# Side chains at a nanobody's interface with a HEAT repeat protein

The target is a HEAT repeat domain-containing protein from Halobacteria, or possibly one domain of it. The site combines a helical face, where arginines flank hydrophobic side chains, with neighbouring loops.

Target sequence: MSSPRSLFRTVVNKNAPHETRKAAIGELAEIDATTQLRVIVVADGLTGSVRRNALNALGRCRATRELGALVDDASLPTALRERADQLR

Starting nanobody sequence: QVQLVESGGGMVQPGGSLRLSCAASGFTISYAFMSWVRRAPGKGPEWVSDIYGALLVTYYADSVKGRFTISRDNAKNTLYLQMNSLKPEDTALYYCVKIDVDSSGDLDSWGQGTQVTVSS

In silico complex, binder last:
Amino acid sequence: MSSPRSLFRTVVNKNAPHETRKAAIGELAEIDATTQLRVIVVADGLTGSVRRNALNALGRCRATRELGALVDDASLPTALRERADQLR
Amino acid sequence: QVQLVESGGGMVQPGGSLRLSCAASGFTISYAFMSWVRRAPGKGPEWVSDIYGALLVTYYADSVKGRFTISRDNAKNTLYLQMNSLKPEDTALYYCVKIDVDSSGDLDSWGQGTQVTVSS
């Protein structure tokens, strides 16, 4: 069973294939690692696709508290905040 | 340009404490994915601790868990490693690392390292 740290390291590894990074986001969602997923969403150094995938994964976790925090995060682009609102 | 400058290393007796600092420039540490990595004599790099993003998600290698604490001071743009209950096995060159998460293809950024020696 992959640990949250190991999965998180895979997601932030820019040299890993996109499919591998996306799969790691899915595994984080499967283990309900909602704090790690939220960290990925707010990381402005990650690509938009990785951030959007993590945001959608929070929706699959039904992470209402985390999604609410993202809606209120003025540092996020409006599109991500609106998506977080849709998912909560 | 990203620069990382470690300091605070030195010689200490077993059981002692040290606080390492990593002064960062060229980026804002509060959102960054940062690590401490060490290299003992004759060995390859060994991961020690991570700190990720604004939410302060932290991880520790089992060998240091409970003894080392990673932290940062956003106002000083500085990363810290508090090392307590030091053992001879902790002797190593300690590096501050900024993990490159951009799609630019850049490599992780490493400091020059600060030497920690735990021995008589």

Residues are numbered sequentially along each chain, without an antibody numbering scheme. All structures and effects here are predicted, not measured, and real binding may differ.

At the start, the binder's Phe33 in CDR1 and Tyr52, Leu55 and Val57 in CDR2 cover the patch around target Phe8 and Val39. Binder Trp47, Asp50 and Tyr59 meet target Arg5, while CDR3 lies by the target's Gly45 loop. Each trial makes one or more replacements in the parent, the best design so far.

Trial 1. Per the model, L55W probably impairs recognition of the target. In the parent, CDR2's Leu55 rests against target Arg38 and Val39, but the tryptophan variant cannot be placed reliably. The double ring may be too bulky for this spot, and leucine stays.

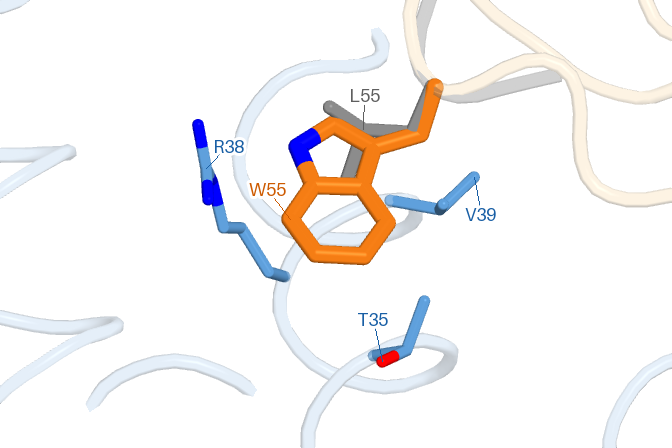
L55W laid onto the parent's pose near target Thr35, Arg38 and Val39, with the old side chain gray, the new one orange and target residues blue. Here and below, any dashes link polar atoms that lie close in one sampled model; the description keeps to bonds found in a majority of the models.

Trial 2. The predicted effect of Y52H, V101Y, D102L and D106E on affinity is detrimental. The parent's Tyr52 contacts target Phe8, and its Val101 meets target Val12 and Gly45. Both CDR3 aspartates graze target Lys14, with Asp102 also brushing target Gly45. The variant has no dependable pose, and no single replacement can be blamed. All are dropped.

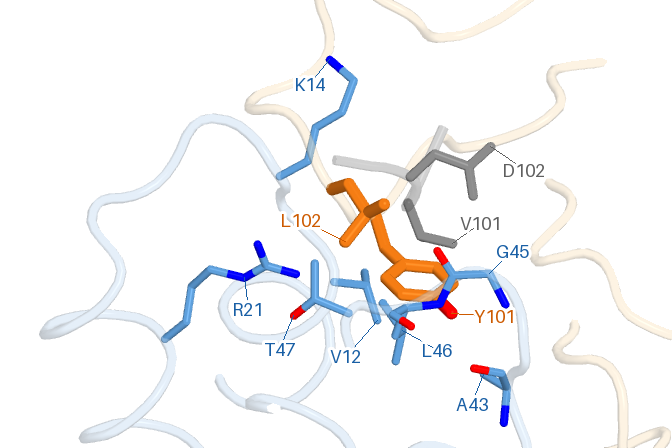
V101Y and D102L laid onto the parent's pose near target Val12, Lys14, Arg21 and the Gly45 loop.

Trial 3. With Y52L alone, the binder is expected to bind less strongly. CDR2's Tyr52 lies against target Phe8, and with leucine there the binding geometry becomes uncertain. Leucine is hydrophobic too, so the loss suggests that the reach or flat shape of the ring matters. Tyrosine is kept.

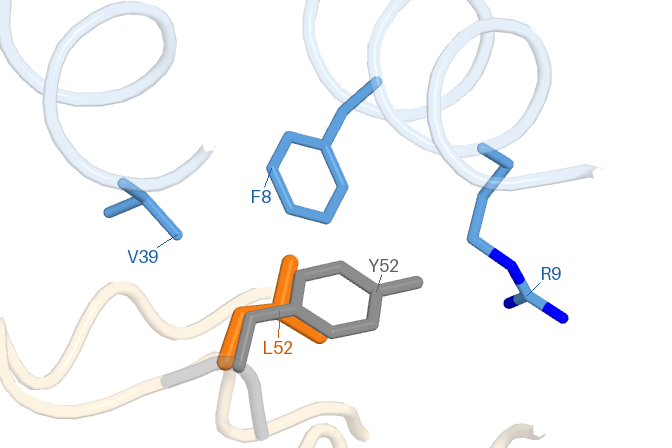
Y52L beside target Phe8, Arg9 and Val39.

Trial 4. Under Y59Q, predicted affinity goes down. CDR2's Tyr59 both leans on target Arg5 and hydrogen-bonds to target Gln36. Glutamine can form hydrogen bonds but offers no aromatic face to an arginine. That may explain the loss, although the variant's pose is too uncertain to check. The parent stands.

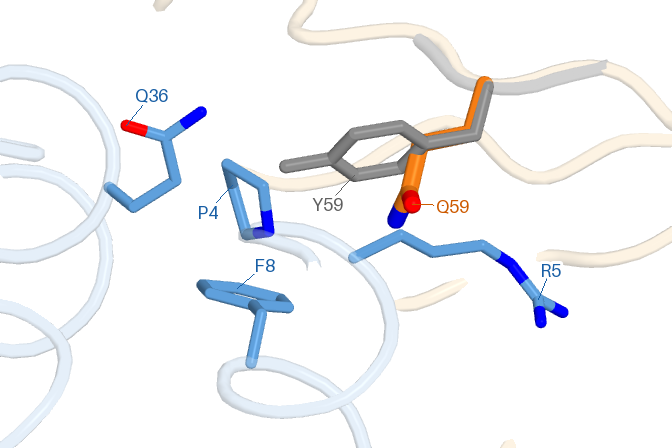
Y59Q laid onto the parent's pose near target Pro4, Arg5, Phe8 and Gln36.

Trial 5. Relative to the parent, D102W makes a poorer binder in the model. CDR3's Asp102 only skims target Lys14 and Gly45 here, yet a much larger side chain leaves the complex poorly defined. A light contact need not mean there is room to fill, and aspartate remains.

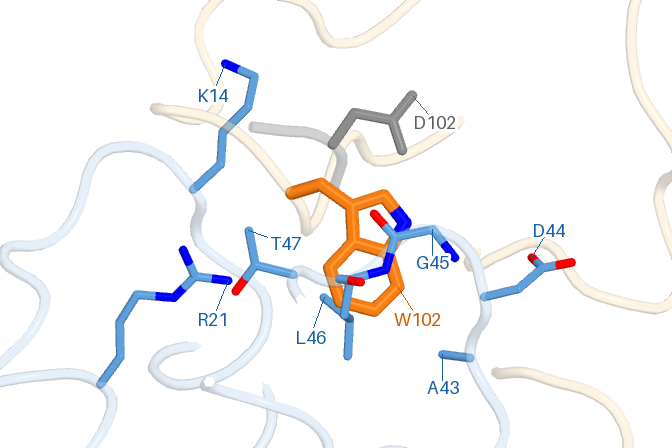
D102W laid onto the parent's pose near target Lys14, Arg21 and the loop from Ala43 to Thr47.

Trial 6. In the modelled complex, D100A is an affinity-enhancing change. CDR3's Asp100 has only glancing contact with target Val12 and Lys14, and alanine keeps just the former. The gains appear elsewhere: binder Tyr52 reaches target Arg9, binder Asp102 forms a backbone-to-backbone hydrogen bond with target Gly45, and binder Ser103 settles against that glycine. Removing a charge with no firm partner may let CDR3 seat more closely. This variant becomes the parent.

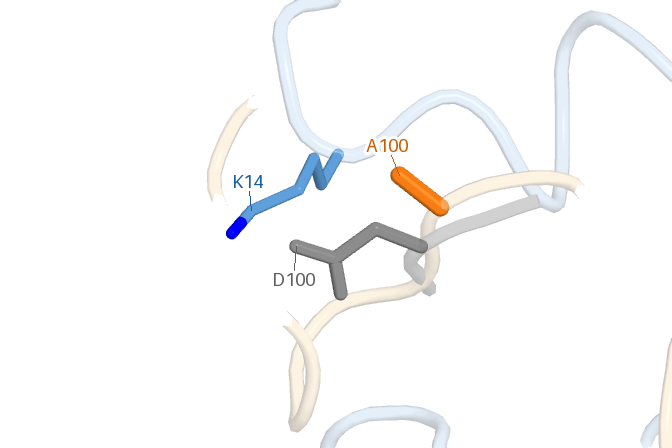
D100A beside target Lys14.

Trial 7. Per the model, D102G probably impairs recognition severely. In the new parent, Asp102 forms a salt bridge with target Arg21, nestles against target Leu46 and Thr47, and hydrogen-bonds to the target backbone at Gly45 and Thr47. The glycine variant finds no convincing pose, plausibly because it loses the carboxylate and loosens the loop. Aspartate is retained.

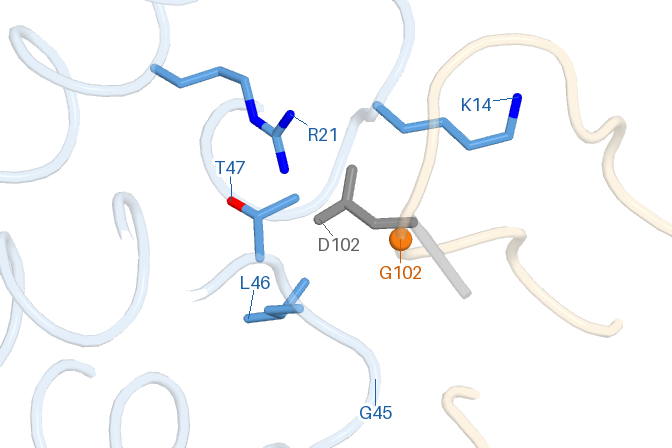
D102G beside target Lys14, Arg21, Gly45, Leu46 and Thr47.

Trial 8. The expected effect of S104F on affinity is detrimental. CDR3's Ser104 hydrogen-bonds to target Lys14 through its backbone, which phenylalanine could in principle also do. The variant cannot be placed with confidence, and the contacts do not explain why. Serine stays.

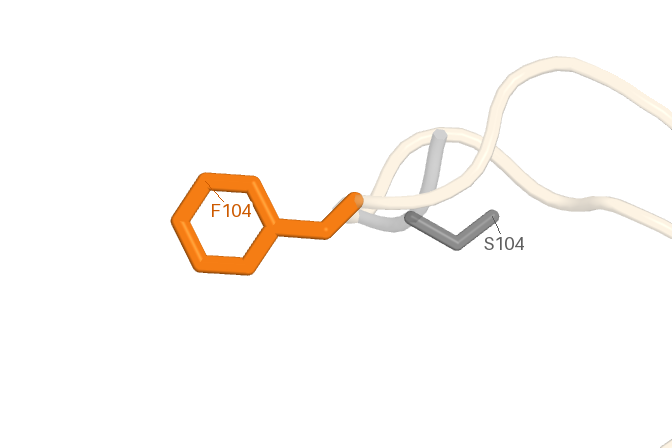
S104F, with no target residue close enough to be drawn.

Trial 9. Given F33Y, A100N, V101I and L107P together, the binder is predicted to bind less strongly. The parent's Phe33 sits among target Phe8, Val12, Val39 and Ala43. In CDR3, Ala100 grazes target Val12, Val101 meets target Gly45 and Leu46, and Leu107 has no consistent partner. No reliable pose emerges for the variant. Added polarity near a hydrophobic patch or a proline constraining the loop could be responsible, but the effects cannot be separated. The set is discarded.

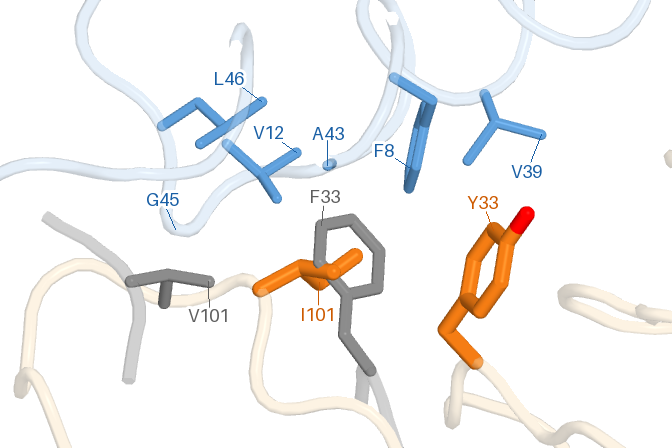
F33Y and V101I beside target Phe8, Val12, Val39, Ala43, Gly45 and Leu46.

Trial 10. Compared with the parent, V57L makes a far better binder in the prediction. CDR2's Val57 contacts only target Val39, whereas leucine also reaches target Phe8 and Gln36. Binder Leu55 gains contact with target Val42, while binder Tyr59 loses target Pro4. The longer side chain appears to fill out the hydrophobic packing against the helices, and it is carried forward.

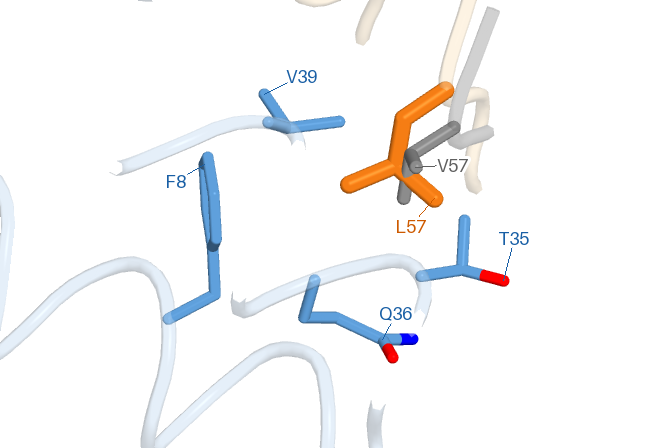
V57L beside target Phe8, Thr35, Gln36 and Val39.

Trial 11. The combination of Y31K, V101I, S103D and D106G is computed to be affinity-enhancing. In CDR1, Tyr31 has no steady partner, but Lys31 forms a salt bridge with target Asp44. Binder Ile101 and Asp103 keep their predecessors' contacts with the target's Gly45 loop. Binder position 106 trades a salt bridge with target Lys14 for a backbone hydrogen bond, while binder Ser104 and Gly105 lose their backbone bonds to that lysine. The new salt bridge may contribute, but no replacement is tested alone. All four pass into the new parent.

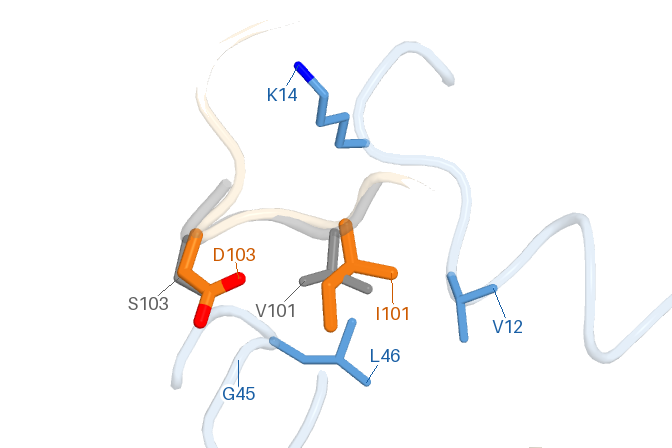
V101I and S103D beside target Val12, Lys14, Gly45 and Leu46.

Trial 12. Under I101N, modelled affinity falls sharply. CDR3's Ile101 presses against target Gly45 and Leu46. Asparagine keeps only the glycine contact, and binder Gly106 loses its hydrogen bond to target Lys14. A polar amide is probably a poor substitute for hydrocarbon next to a leucine, so isoleucine stays.

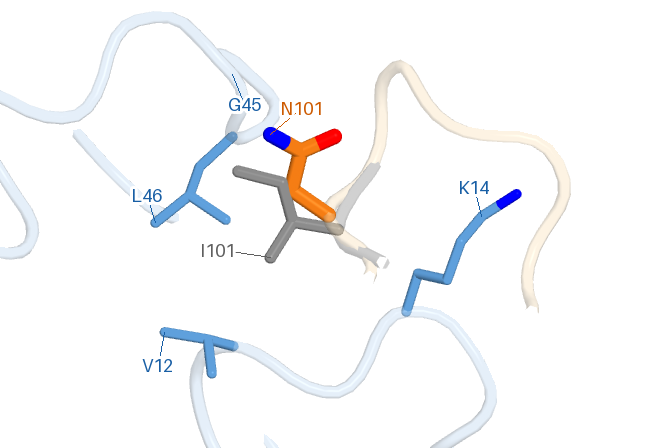
I101N beside target Val12, Lys14, Gly45 and Leu46.

Trial 13. According to the model, D50W probably does severe harm to recognition. CDR2's Asp50 forms a salt bridge with target Arg5, and the variant has no trustworthy pose. Tryptophan removes the complementary charge and may crowd binder Trp47 and Tyr59, which already lie against that arginine. The parent is unchanged.

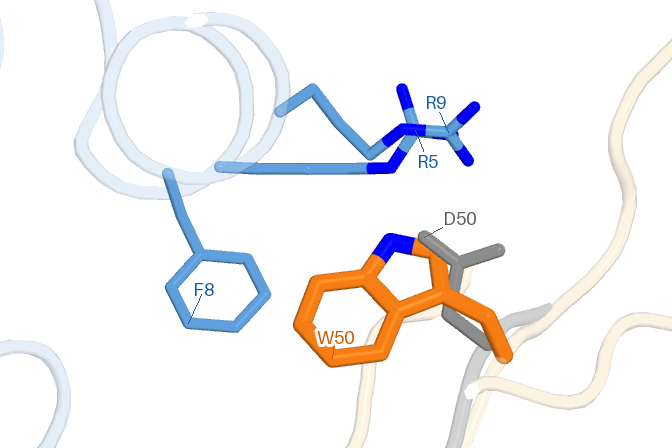
D50W laid onto the parent's pose near target Arg5, Phe8 and Arg9.

Trial 14. The predicted effect of D102G, now made in the current parent, is strongly detrimental. Glycine merely brushes target Lys14, Gly45 and Leu46, losing the aspartate's hydrogen bonds and its salt bridge to target Arg21. Binder Ile101 gains target Val12, but binder Lys31 loses its bridge to target Asp44, binder Leu55 leaves target Val42, and binder Asp103 loses its backbone bond to target Gly45. This spread suggests that Asp102, which is kept, steadies the wider interface.

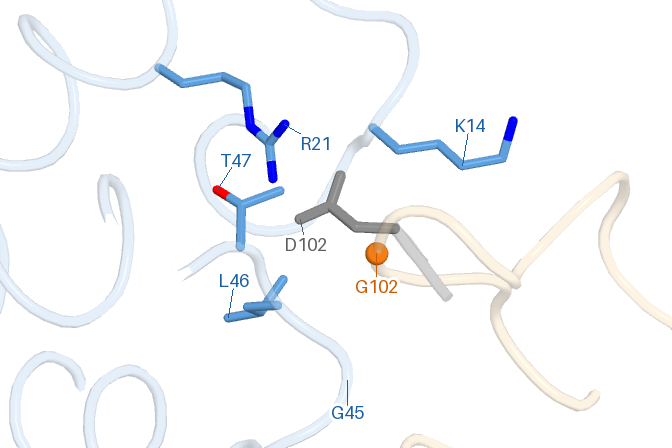
D102G among target Lys14, Arg21, Gly45, Leu46 and Thr47.

Trial 15. With L57I, the binder is expected to hold the target less strongly. Isoleucine keeps target Gln36 and Val39 but exchanges target Phe8 for Thr35, and binder Leu55 loses target Val42. Like valine, isoleucine branches next to the backbone and misses the phenylalanine. Leucine branches farther out, which seems to fit better, and it remains.

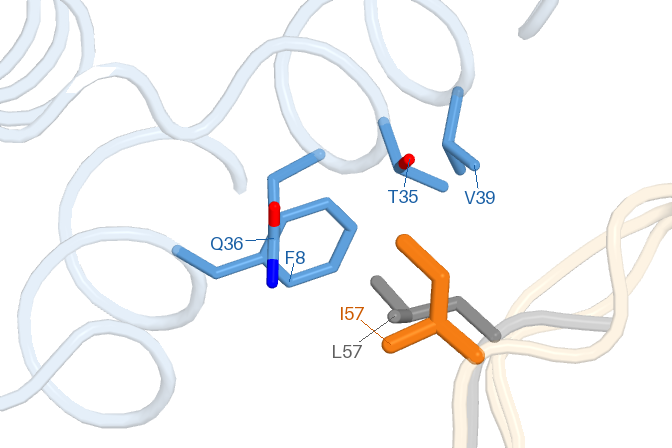
L57I beside target Phe8, Thr35, Gln36 and Val39.

Trial 16. Relative to the parent, D102Y makes a far poorer binder in the model. Tyrosine simply rests on target Gly45, without the aspartate's salt bridge or hydrogen bonds. Binder Lys31, Leu55 and Asp103 suffer the same losses as in trial 14. Since glycine, tryptophan and tyrosine all fare worse here, a compact acidic group is probably what suits this spot. Aspartate stays.

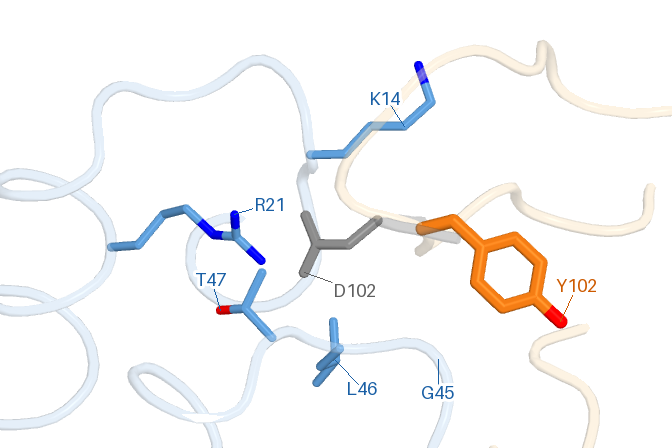
D102Y beside target Lys14, Arg21, Gly45, Leu46 and Thr47.

The best design overall comes from trial 11. It carries Y31K, V57L, D100A, V101I, S103D and D106G, has a confidently modelled interface, and is predicted to bind far better than the start.

Final sequence: QVQLVESGGGMVQPGGSLRLSCAASGFTISKAFMSWVRRAPGKGPEWVSDIYGALLLTYYADSVKGRFTISRDNAKNTLYLQMNSLKPEDTALYYCVKIAIDDSGGLDSWGQGTQVTVSS

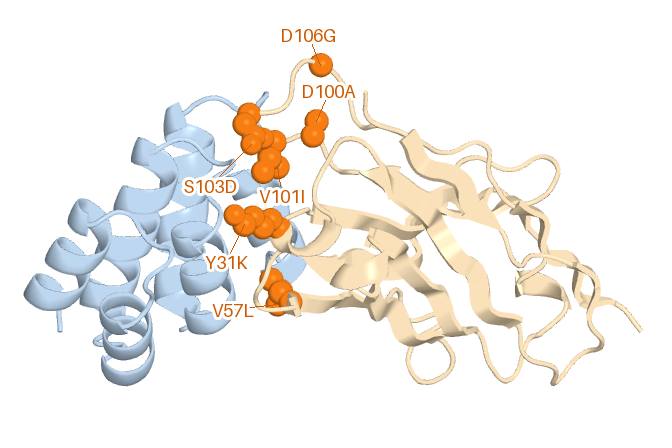
The whole final complex, with the target pale blue, the binder pale orange and side chains that differ from the start shown as orange spheres.

On the target's helices, the predictions favor well-fitted hydrophobic and aromatic side chains. Binder Phe33, Tyr52, Leu55 and Leu57 cover the patch around target Phe8 and Val39, with leucine preferred to valine or isoleucine at 57. Target Arg5 is matched by an acid with aromatic neighbours, supplied by binder Asp50, Trp47 and Tyr59.

At the target's loops, they favor a CDR3 with a small, neutral residue at 100, an aliphatic one at 101, and aspartate at 102 to engage target Arg21 and the nearby backbone. Binder Lys31 opposite target Asp44 is supported only as part of a group with Ile101, Asp103 and Gly106. The predictions argue against bulky aromatics at binder positions 50, 55, 102 and 104, glycine at 102, asparagine at 101, and giving up the tyrosines at 52 and 59.